# Reviewing a helical minibinder against an RHS repeat protein

A single phenylalanine sits on a target loop, the only aromatic side chain in a patch crowded with lysines, arginines and acidic residues. The target is an RHS repeat-associated core domain protein from Pseudomonadota, possibly just one domain of it, and the binder is a three-helix minibinder of 73 residues. Every structure and outcome here comes from a prediction model, and no binding has been measured.

Target sequence: MQNQYADCETGLHYNFFRYYEPDAGRFVNQDPIGLLGGENLYAFGLNTKAWMDPLGLASKATAKMQPYRFSDVSVKGPHADIFVGNKKVTEALLTLDDKGELVWKRFGDMKSATSKELKAADKLISELKDNSQIMSSAKDQLKKALTDFEGDLNDPKSSTRRKDIAKRGIKKFRKMLGKC

Starting binder: SLIEEILNEQREKAKNAKTAKEALDVLIEFYSIAFNIKQYIEEEEPPSEETKEILELIQDVEFEIEDEFEARQ

Predicted complex (target, then binder):
Amino acid sequence: MQNQYADCETGLHYNFFRYYEPDAGRFVNQDPIGLLGGENLYAFGLNTKAWMDPLGLASKATAKMQPYRFSDVSVKGPHADIFVGNKKVTEALLTLDDKGELVWKRFGDMKSATSKELKAADKLISELKDNSQIMSSAKDQLKKALTDFEGDLNDPKSSTRRKDIAKRGIKKFRKMLGKC
Amino acid sequence: SLIEEILNEQREKAKNAKTAKEALDVLIEFYSIAFNIKQYIEEEEPPSEETKEILELIQDVEFEIEDEFEARQ
Repeated sequence: MQNQYADCETGLHYNFFRYYEPDAGRFVNQDPIGLLGGENLYAFGLNTKAWMDPLGLASKATAKMQPYRFSDVSVKGPHADIFVGNKKVTEALLTLDDKGELVWKRFGDMKSATSKELKAADKLISELKDNSQIMSSAKDQLKKALTDFEGDLNDPKSSTRRKDIAKRGIKKFRKMLGKC
Repeated sequence: SLIEEILNEQREKAKNAKTAKEALDVLIEFYSIAFNIKQYIEEEEPPSEETKEILELIQDVEFEIEDEFEARQ
């Protein structure tokens, strides 16, 4: 962790600090309101949903499961990219909540994401547990990860650290899979 | 280093969490922080020894935060 980041381009260092500070600076710099064409409110006002969501962002949100990579899934679990239109705005992680139940949580907001886009993403994320294609993919990734953890645990060349990571992963991912 | 300072702040937030829910919120925030750190270092192929050490440190802190979460359940 030495001077590499101190010697990086100023833009890299600046971007890292802005993203690390999750306060108002990250969220208030995004203003989709300037894109609202309020001129023809009567056409939109005839539909209450269109009035409450004039950009239609809720209907444009989609999720795409990331491909399985053990180095990724083993650390935090299965996760998906969240798009509003063609724009990736954040990610969602499948994990266990404080009651031991499956939940999808937003993480990894893109710097370009607006607050309205993130609200649309949150609505989609709240629905992911009912999306059979997403849940089937997540379940398959949990099974693949369990196979890979078992491989690490049973490999005589695995370090003590690698075996400990596998034991933790097996415990967590078996619990998650049982809740699918 | 800056990365170590950021990671130590998250360790302390987790230790100071009063409930499992608070500890879970710290863990999810940590996943966001780790995502950003990895975006800036994972472009190396193959990763340098310094990059490998950073990735291991991130994972160690993640496990520490998970332990704080589990302790409150």

In the starting model, the binder's second helix lies across the target's strands and the loop carrying that phenylalanine, Phe107. The third helix runs along a target helix bearing Arg161, Ile165 and Arg168. The first helix and part of the second also reach a separate patch around the target's Phe16 and Tyr20.

Each trial makes one or more swaps in the baseline, meaning the best design so far, and is compared with it.

## 1. Position 62

Changing glutamate 62 to glutamine gives a predicted gain. On the binder's third helix, Glu62 only rests against the target's Val75, whereas Gln62 forms a hydrogen bond to that valine's backbone.

The two side chains are nearly the same size, but an amide can donate a hydrogen bond and a charged carboxylate cannot. That ability, along with the removal of a charge beside a nonpolar residue, probably explains the gain. The binder's Glu66 loses its salt bridge to the target's Lys172, yet the design still comes out ahead, and Gln62 enters the baseline.

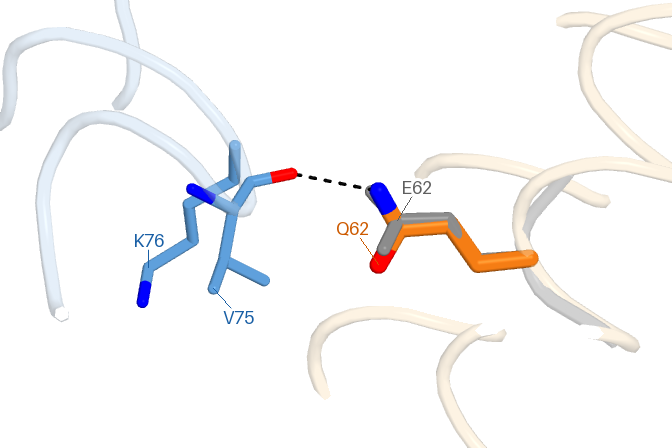
Glutamate 62 to glutamine beside the target's Val75 and Lys76, with the old side chain in gray, the new one in orange and target residues in blue. In every panel, a dashed line is a polar contact in that particular model; a bond that most other predictions lack is treated as absent in the text.

## 2. Positions 33 and 37

This trial combines isoleucine 33 to leucine with isoleucine 37 to aspartate, and the result is a large predicted loss. Both positions lie on the second helix. In the baseline, Ile33 only grazes the target's Phe16, and Ile37 has no consistent partner. The variant cannot be placed on the target with confidence.

Such sparse contacts do not account for so large an effect. Aspartate is charged and a poor helix former, so it may disturb the binder itself, but the two swaps cannot be separated here. Both isoleucines stay.

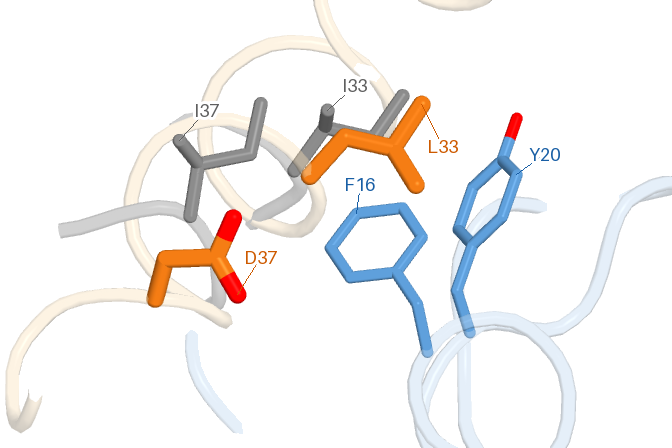
Isoleucine 33 to leucine and isoleucine 37 to aspartate near the target's Phe16 and Tyr20, with the variant laid onto the baseline's pose.

## 3. Position 59

Predicted affinity falls sharply when glutamine 59 goes to asparagine. From the third helix, Gln59 hydrogen-bonds to the target's Arg161 and lies against Ile165. Asn59 keeps no lasting contact, and the binder moves on the target.

Asparagine offers the same amide on a chain one methylene shorter. The likely lesson is that reach matters here: the right chemical group is of little use if it stops short of its partner. Gln59 is retained.

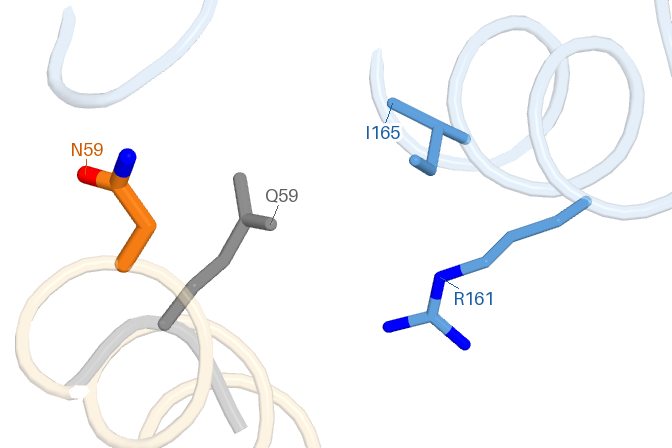
Glutamine 59 to asparagine, shown with the target's Arg161 and Ile165.

## 4. Position 63

The swap of phenylalanine 63 to glutamate is predicted to be severely damaging. Phe63, one turn further along the third helix, sets its ring against the target's Ile165 and Arg168, and the pair of residues 63 and Arg168 also share a hydrogen bond involving backbone. With Glu63, the model finds no reliable placement for the binder.

An acid might seem a natural partner for nearby arginines. However, an aromatic ring can cover both an isoleucine and the long stem of an arginine, and glutamate probably cannot replace that nonpolar surface. The baseline keeps Phe63.

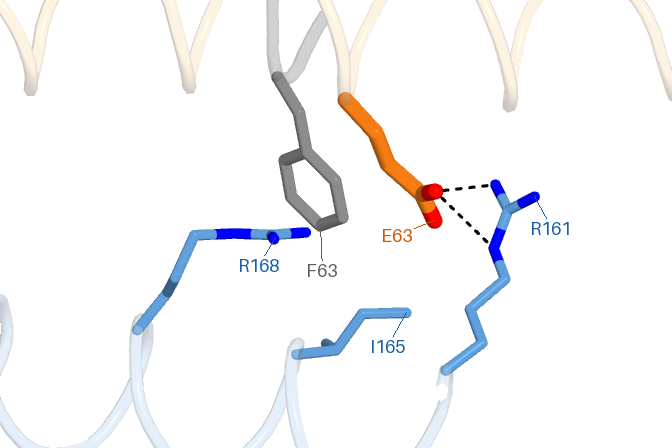
Phenylalanine 63 to glutamate, shown with the target's Arg161, Ile165 and Arg168.

## 5. Position 24

With leucine 24 to glutamine, the design is inferior by the score. Leu24, early in the second helix, leans on the target's Asp97. Gln24 preserves that contact and adds a hydrogen bond to the backbone of Leu96. Elsewhere, the binder's Leu2 and Tyr40 pick up contacts with the target's Phe17 and Asn15, and its Gln73 bonds to the backbone of Asp98.

The added contacts do not explain the decline. One possibility is that this spot prefers a nonpolar side chain, since an amide must give up bound water to sit there. The swap is dropped.

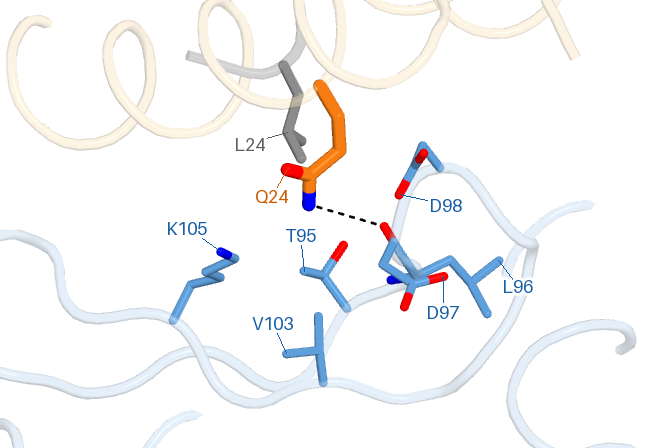
Leucine 24 to glutamine among the target's Thr95, Leu96, Asp97, Asp98, Val103 and Lys105.

## 6. Position 62

Taking glutamine 62 to methionine makes predicted affinity much lower. Met62 lies against the target's Val75 but gives up the hydrogen bond to its backbone, and the pose changes. New salt bridges from the binder's Lys38 to the target's Asp72 and from Glu66 to Lys172 do not compensate, nor does a contact between the binder's Tyr40 and the target's Phe16.

Glutamate and methionine both touch Val75 without bonding to it, and both trail glutamine. This suggests that the backbone hydrogen bond is what the position rewards. Gln62 remains.

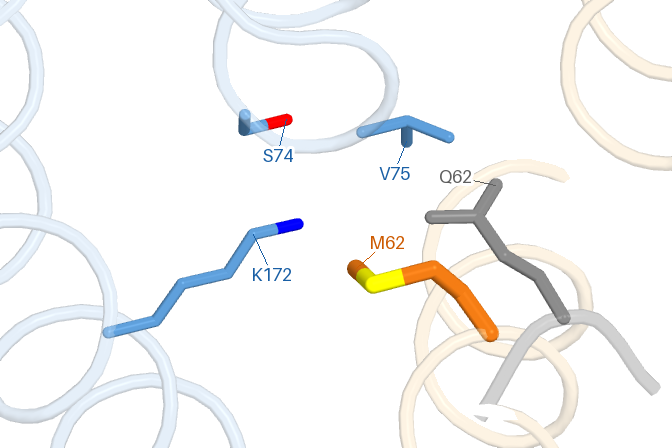
Glutamine 62 to methionine, shown with the target's Ser74, Val75 and Lys172.

## 7. Position 69

Changing phenylalanine 69 to valine brings a predicted loss. Near the end of the third helix, Phe69 rests on the target's Asp97 and Asp98, where a strand runs into a loop. Val69 makes no persistent contact, and the binder settles differently, though its Glu66 regains the salt bridge to the target's Lys172.

Valine is probably too short to span the gap, and its branched side chain is also less suited to a helix. Phe69 stays in place.

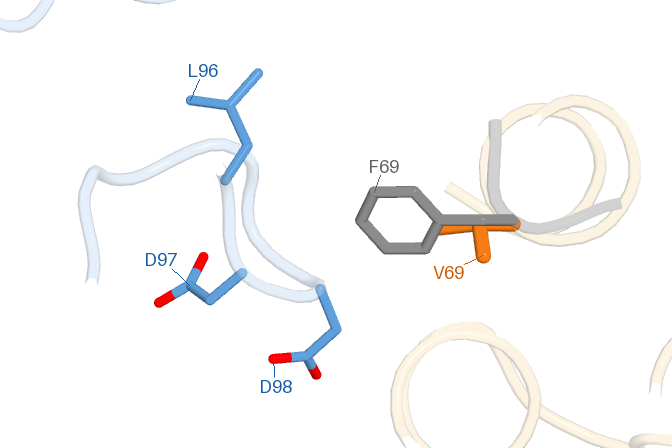
Phenylalanine 69 to valine beside the target's Leu96, Asp97 and Asp98.

## 8. Positions 21 and 52

Together, lysine 21 to alanine and lysine 52 to glutamate are predicted to be tolerated, with no clear change either way. Position 21, on the second helix, touches the target's Asp98 as either lysine or alanine. Position 52, on the third helix, has no regular partner in either form.

The pose moves somewhat, but neither lysine has a salt bridge to the target to lose, which may be why the pair matters so little. Neither swap is carried forward.

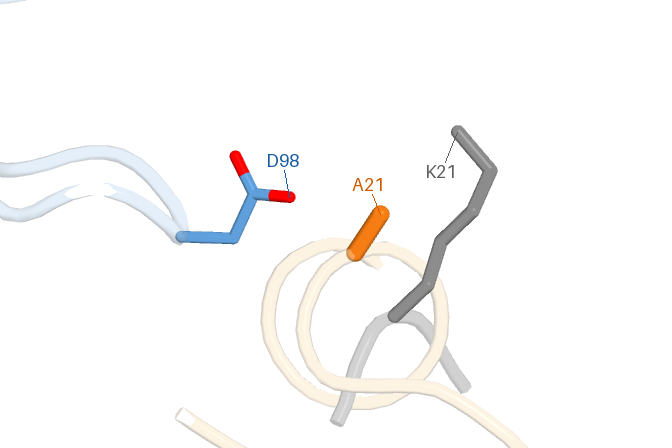
Lysine 21 to alanine next to the target's Asp98.

## 9. Position 28

The design carrying isoleucine 28 to glutamine is far inferior by the score. Ile28 projects from the second helix onto the target's Lys105, a strand residue. With Gln28, the model no longer settles on a trustworthy complex.

Lysine is charged only at its tip, and its hydrocarbon stem makes a good surface for an isoleucine. A flexible polar side chain presumably fits that surface poorly. Ile28 is kept.

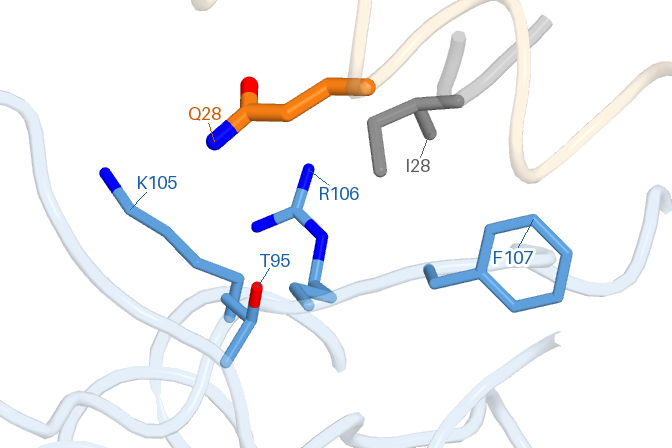
Isoleucine 28 to glutamine, shown with the target's Thr95, Lys105, Arg106 and Phe107.

## 10. Positions 60 and 70

Aspartate 60 to tyrosine is paired with glutamate 70 to aspartate, and predicted affinity falls steeply. In the baseline, these third-helix acids form salt bridges with the target's Arg161 and Lys171, respectively. Tyr60 still touches Arg161 but has no charge to pair with it, while the shorter Asp70 loses steady contact with the target. The binder also shifts.

Losing a salt bridge at each end of this stretch is a plausible cause, although the share of each swap is unknown. Both are discarded.

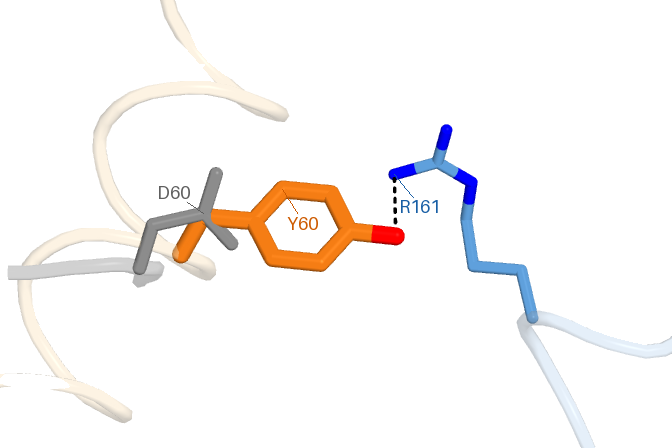
Aspartate 60 to tyrosine beside the target's Arg161.

## 11. Positions 13 and 59

Combining lysine 13 to glutamine with glutamine 59 to asparagine produces a large predicted loss. On the first helix, Lys13 has no stable target contact, and Gln13 only brushes the target's Ala24 and Gly25. Asn59 gives up the hydrogen bond to Arg161 and is left skimming that residue and Ile165 in an altered pose.

Asn59 alone causes a large loss in trial 3, so it is probably enough to explain this one. Little can be concluded about position 13, and the baseline is unchanged.

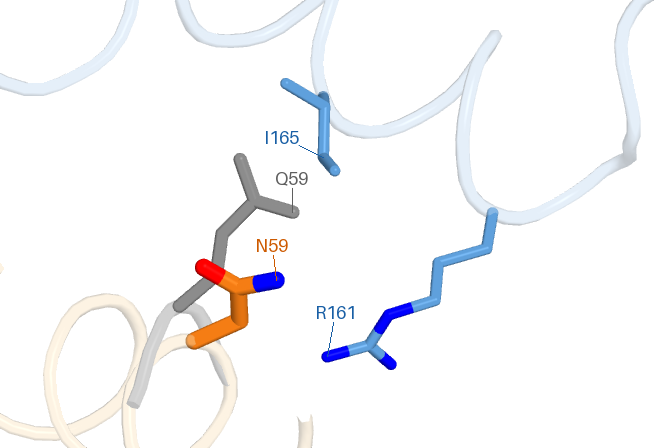
Glutamine 59 to asparagine, drawn with the target's Arg161 and Ile165.

## 12. Positions 38 and 45

Making lysine 38 to glutamate and glutamate 45 to glycine together is predicted to be advantageous. On the second helix, Lys38 grazes the target's Val75, and Glu38 just reaches Lys76. Position 45, in the following loop, has no steady target contact before or after. The binder's Phe35 gains a contact with the target's Phe107 and Glu66 pairs with Lys172, while Ser32 loses its hydrogen bond to the backbone of Gly108.

In the starting model, Lys38 lies close to the like charge of Lys76, so reversing it may ease repulsion. Glycine could also help the loop turn. Neither swap is tested alone, and both enter the baseline.

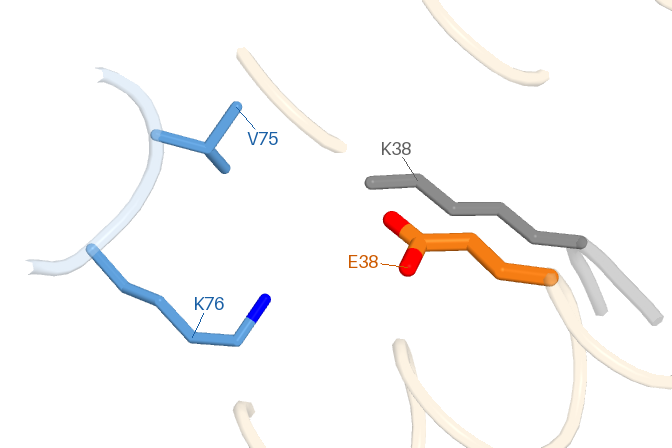
Lysine 38 to glutamate near the target's Val75 and Lys76.

## 13. Position 21

On its own, lysine 21 to alanine leaves predicted affinity about level. Ala21 touches the target's Asp98 just as Lys21 does. The binder's Ser32 recovers its bond to the backbone of Gly108, and Phe35 loses its contact with Phe107.

The lysine's charged tip appears to contribute little, despite the acid beside it. The baseline keeps Lys21.

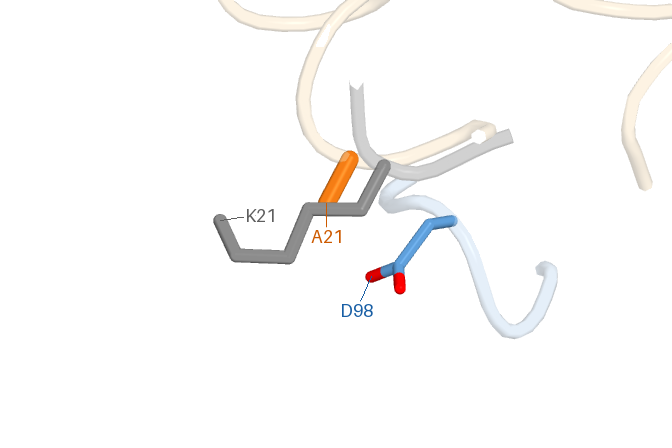
Lysine 21 to alanine, shown with the target's Asp98.

## 14. Position 24

Predicted affinity rises with leucine 24 to phenylalanine. Where Leu24 touches only the target's Asp97, the ring of Phe24 covers Thr95, Asp97 and Lys105. Further along the second helix, Ser32 now sits against the target's Phe107 and hydrogen-bonds to its backbone.

A broad, flat side chain seems to fill this strand surface better. That reading fits all three residues tried here, with polar glutamine below leucine and the larger nonpolar phenylalanine above it. Phe24 joins the baseline.

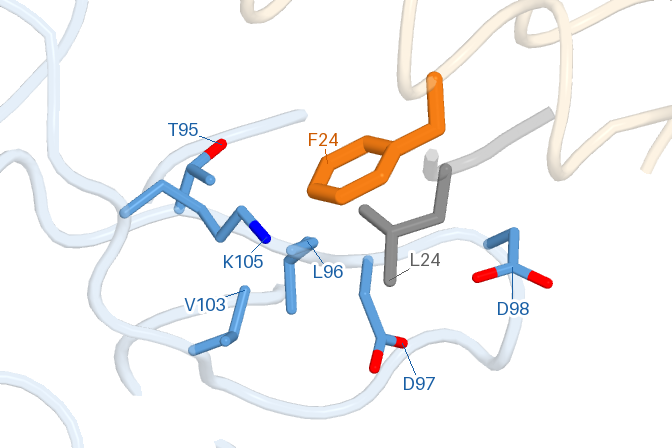
Leucine 24 to phenylalanine among the target's Thr95, Leu96, Asp97, Asp98, Val103 and Lys105.

## 15. Position 21

With Phe24 in place, lysine 21 to alanine is again predicted to be neutral. The contact with the target's Asp98 persists, though the binder's Ser32 no longer packs against Phe107.

Since alanine preserves the contact each time, it probably depends on the part of the residue nearest the backbone. The swap is not adopted.

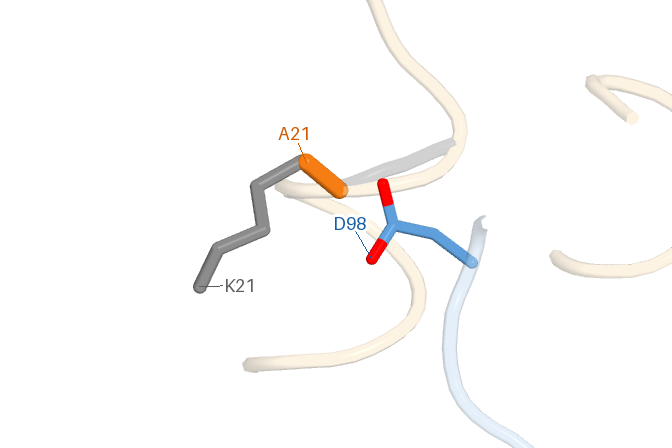
Lysine 21 to alanine by the target's Asp98, with the old binder laid onto the new pose.

## The best design

The best design comes from trial 14 and carries four swaps: leucine 24 to phenylalanine, lysine 38 to glutamate, glutamate 45 to glycine and glutamate 62 to glutamine. It is far superior to the start by the score, and its interface is predicted with confidence. That interface rests on the second and third helices and no longer includes the target's Phe16 and Tyr20 patch.

Final binder: SLIEEILNEQREKAKNAKTAKEAFDVLIEFYSIAFNIEQYIEEEGPPSEETKEILELIQDVQFEIEDEFEARQ

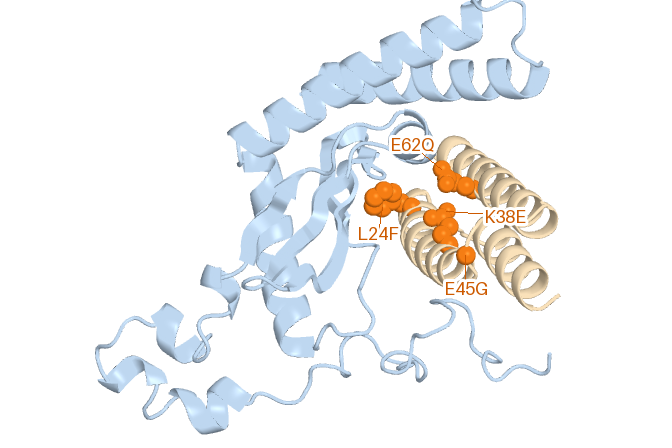
The whole final complex, with the target in pale blue, the binder in pale orange and side chains that differ from the start as orange spheres.

## What this target wants

On the binder's second helix, the predictions favor nonpolar side chains facing the target's strands: an aromatic ring at 24 over Thr95, Asp97 and Lys105, and isoleucine at 28 against Lys105. The binder's Tyr31, Ser32 and Phe35 gather around the target's Phe107, and its Glu43 pairs with Lys111, though none of these is varied. Position 21 accepts lysine or alanine, and Glu38 and Gly45 are supported only as a pair.

On the third helix, the predictions favor glutamine at 59 to reach the target's Arg161 and at 62 to bond with the backbone of Val75. They also favor phenylalanine at 63 against Ile165 and Arg168, and at 69 against Asp98. Acids at 60, 66, 67 and 70 meet the target's Arg161, Arg168 and Lys171, although 60 and 70 are tested only together and the other two not at all.

The predictions argue against shortening the side chains at 59 or 69, replacing the amide at 62, or combining Leu33 with Asp37. Above all, they warn against trading the nonpolar residues at 24, 28 and 63 for polar ones simply because the target residues opposite them are charged.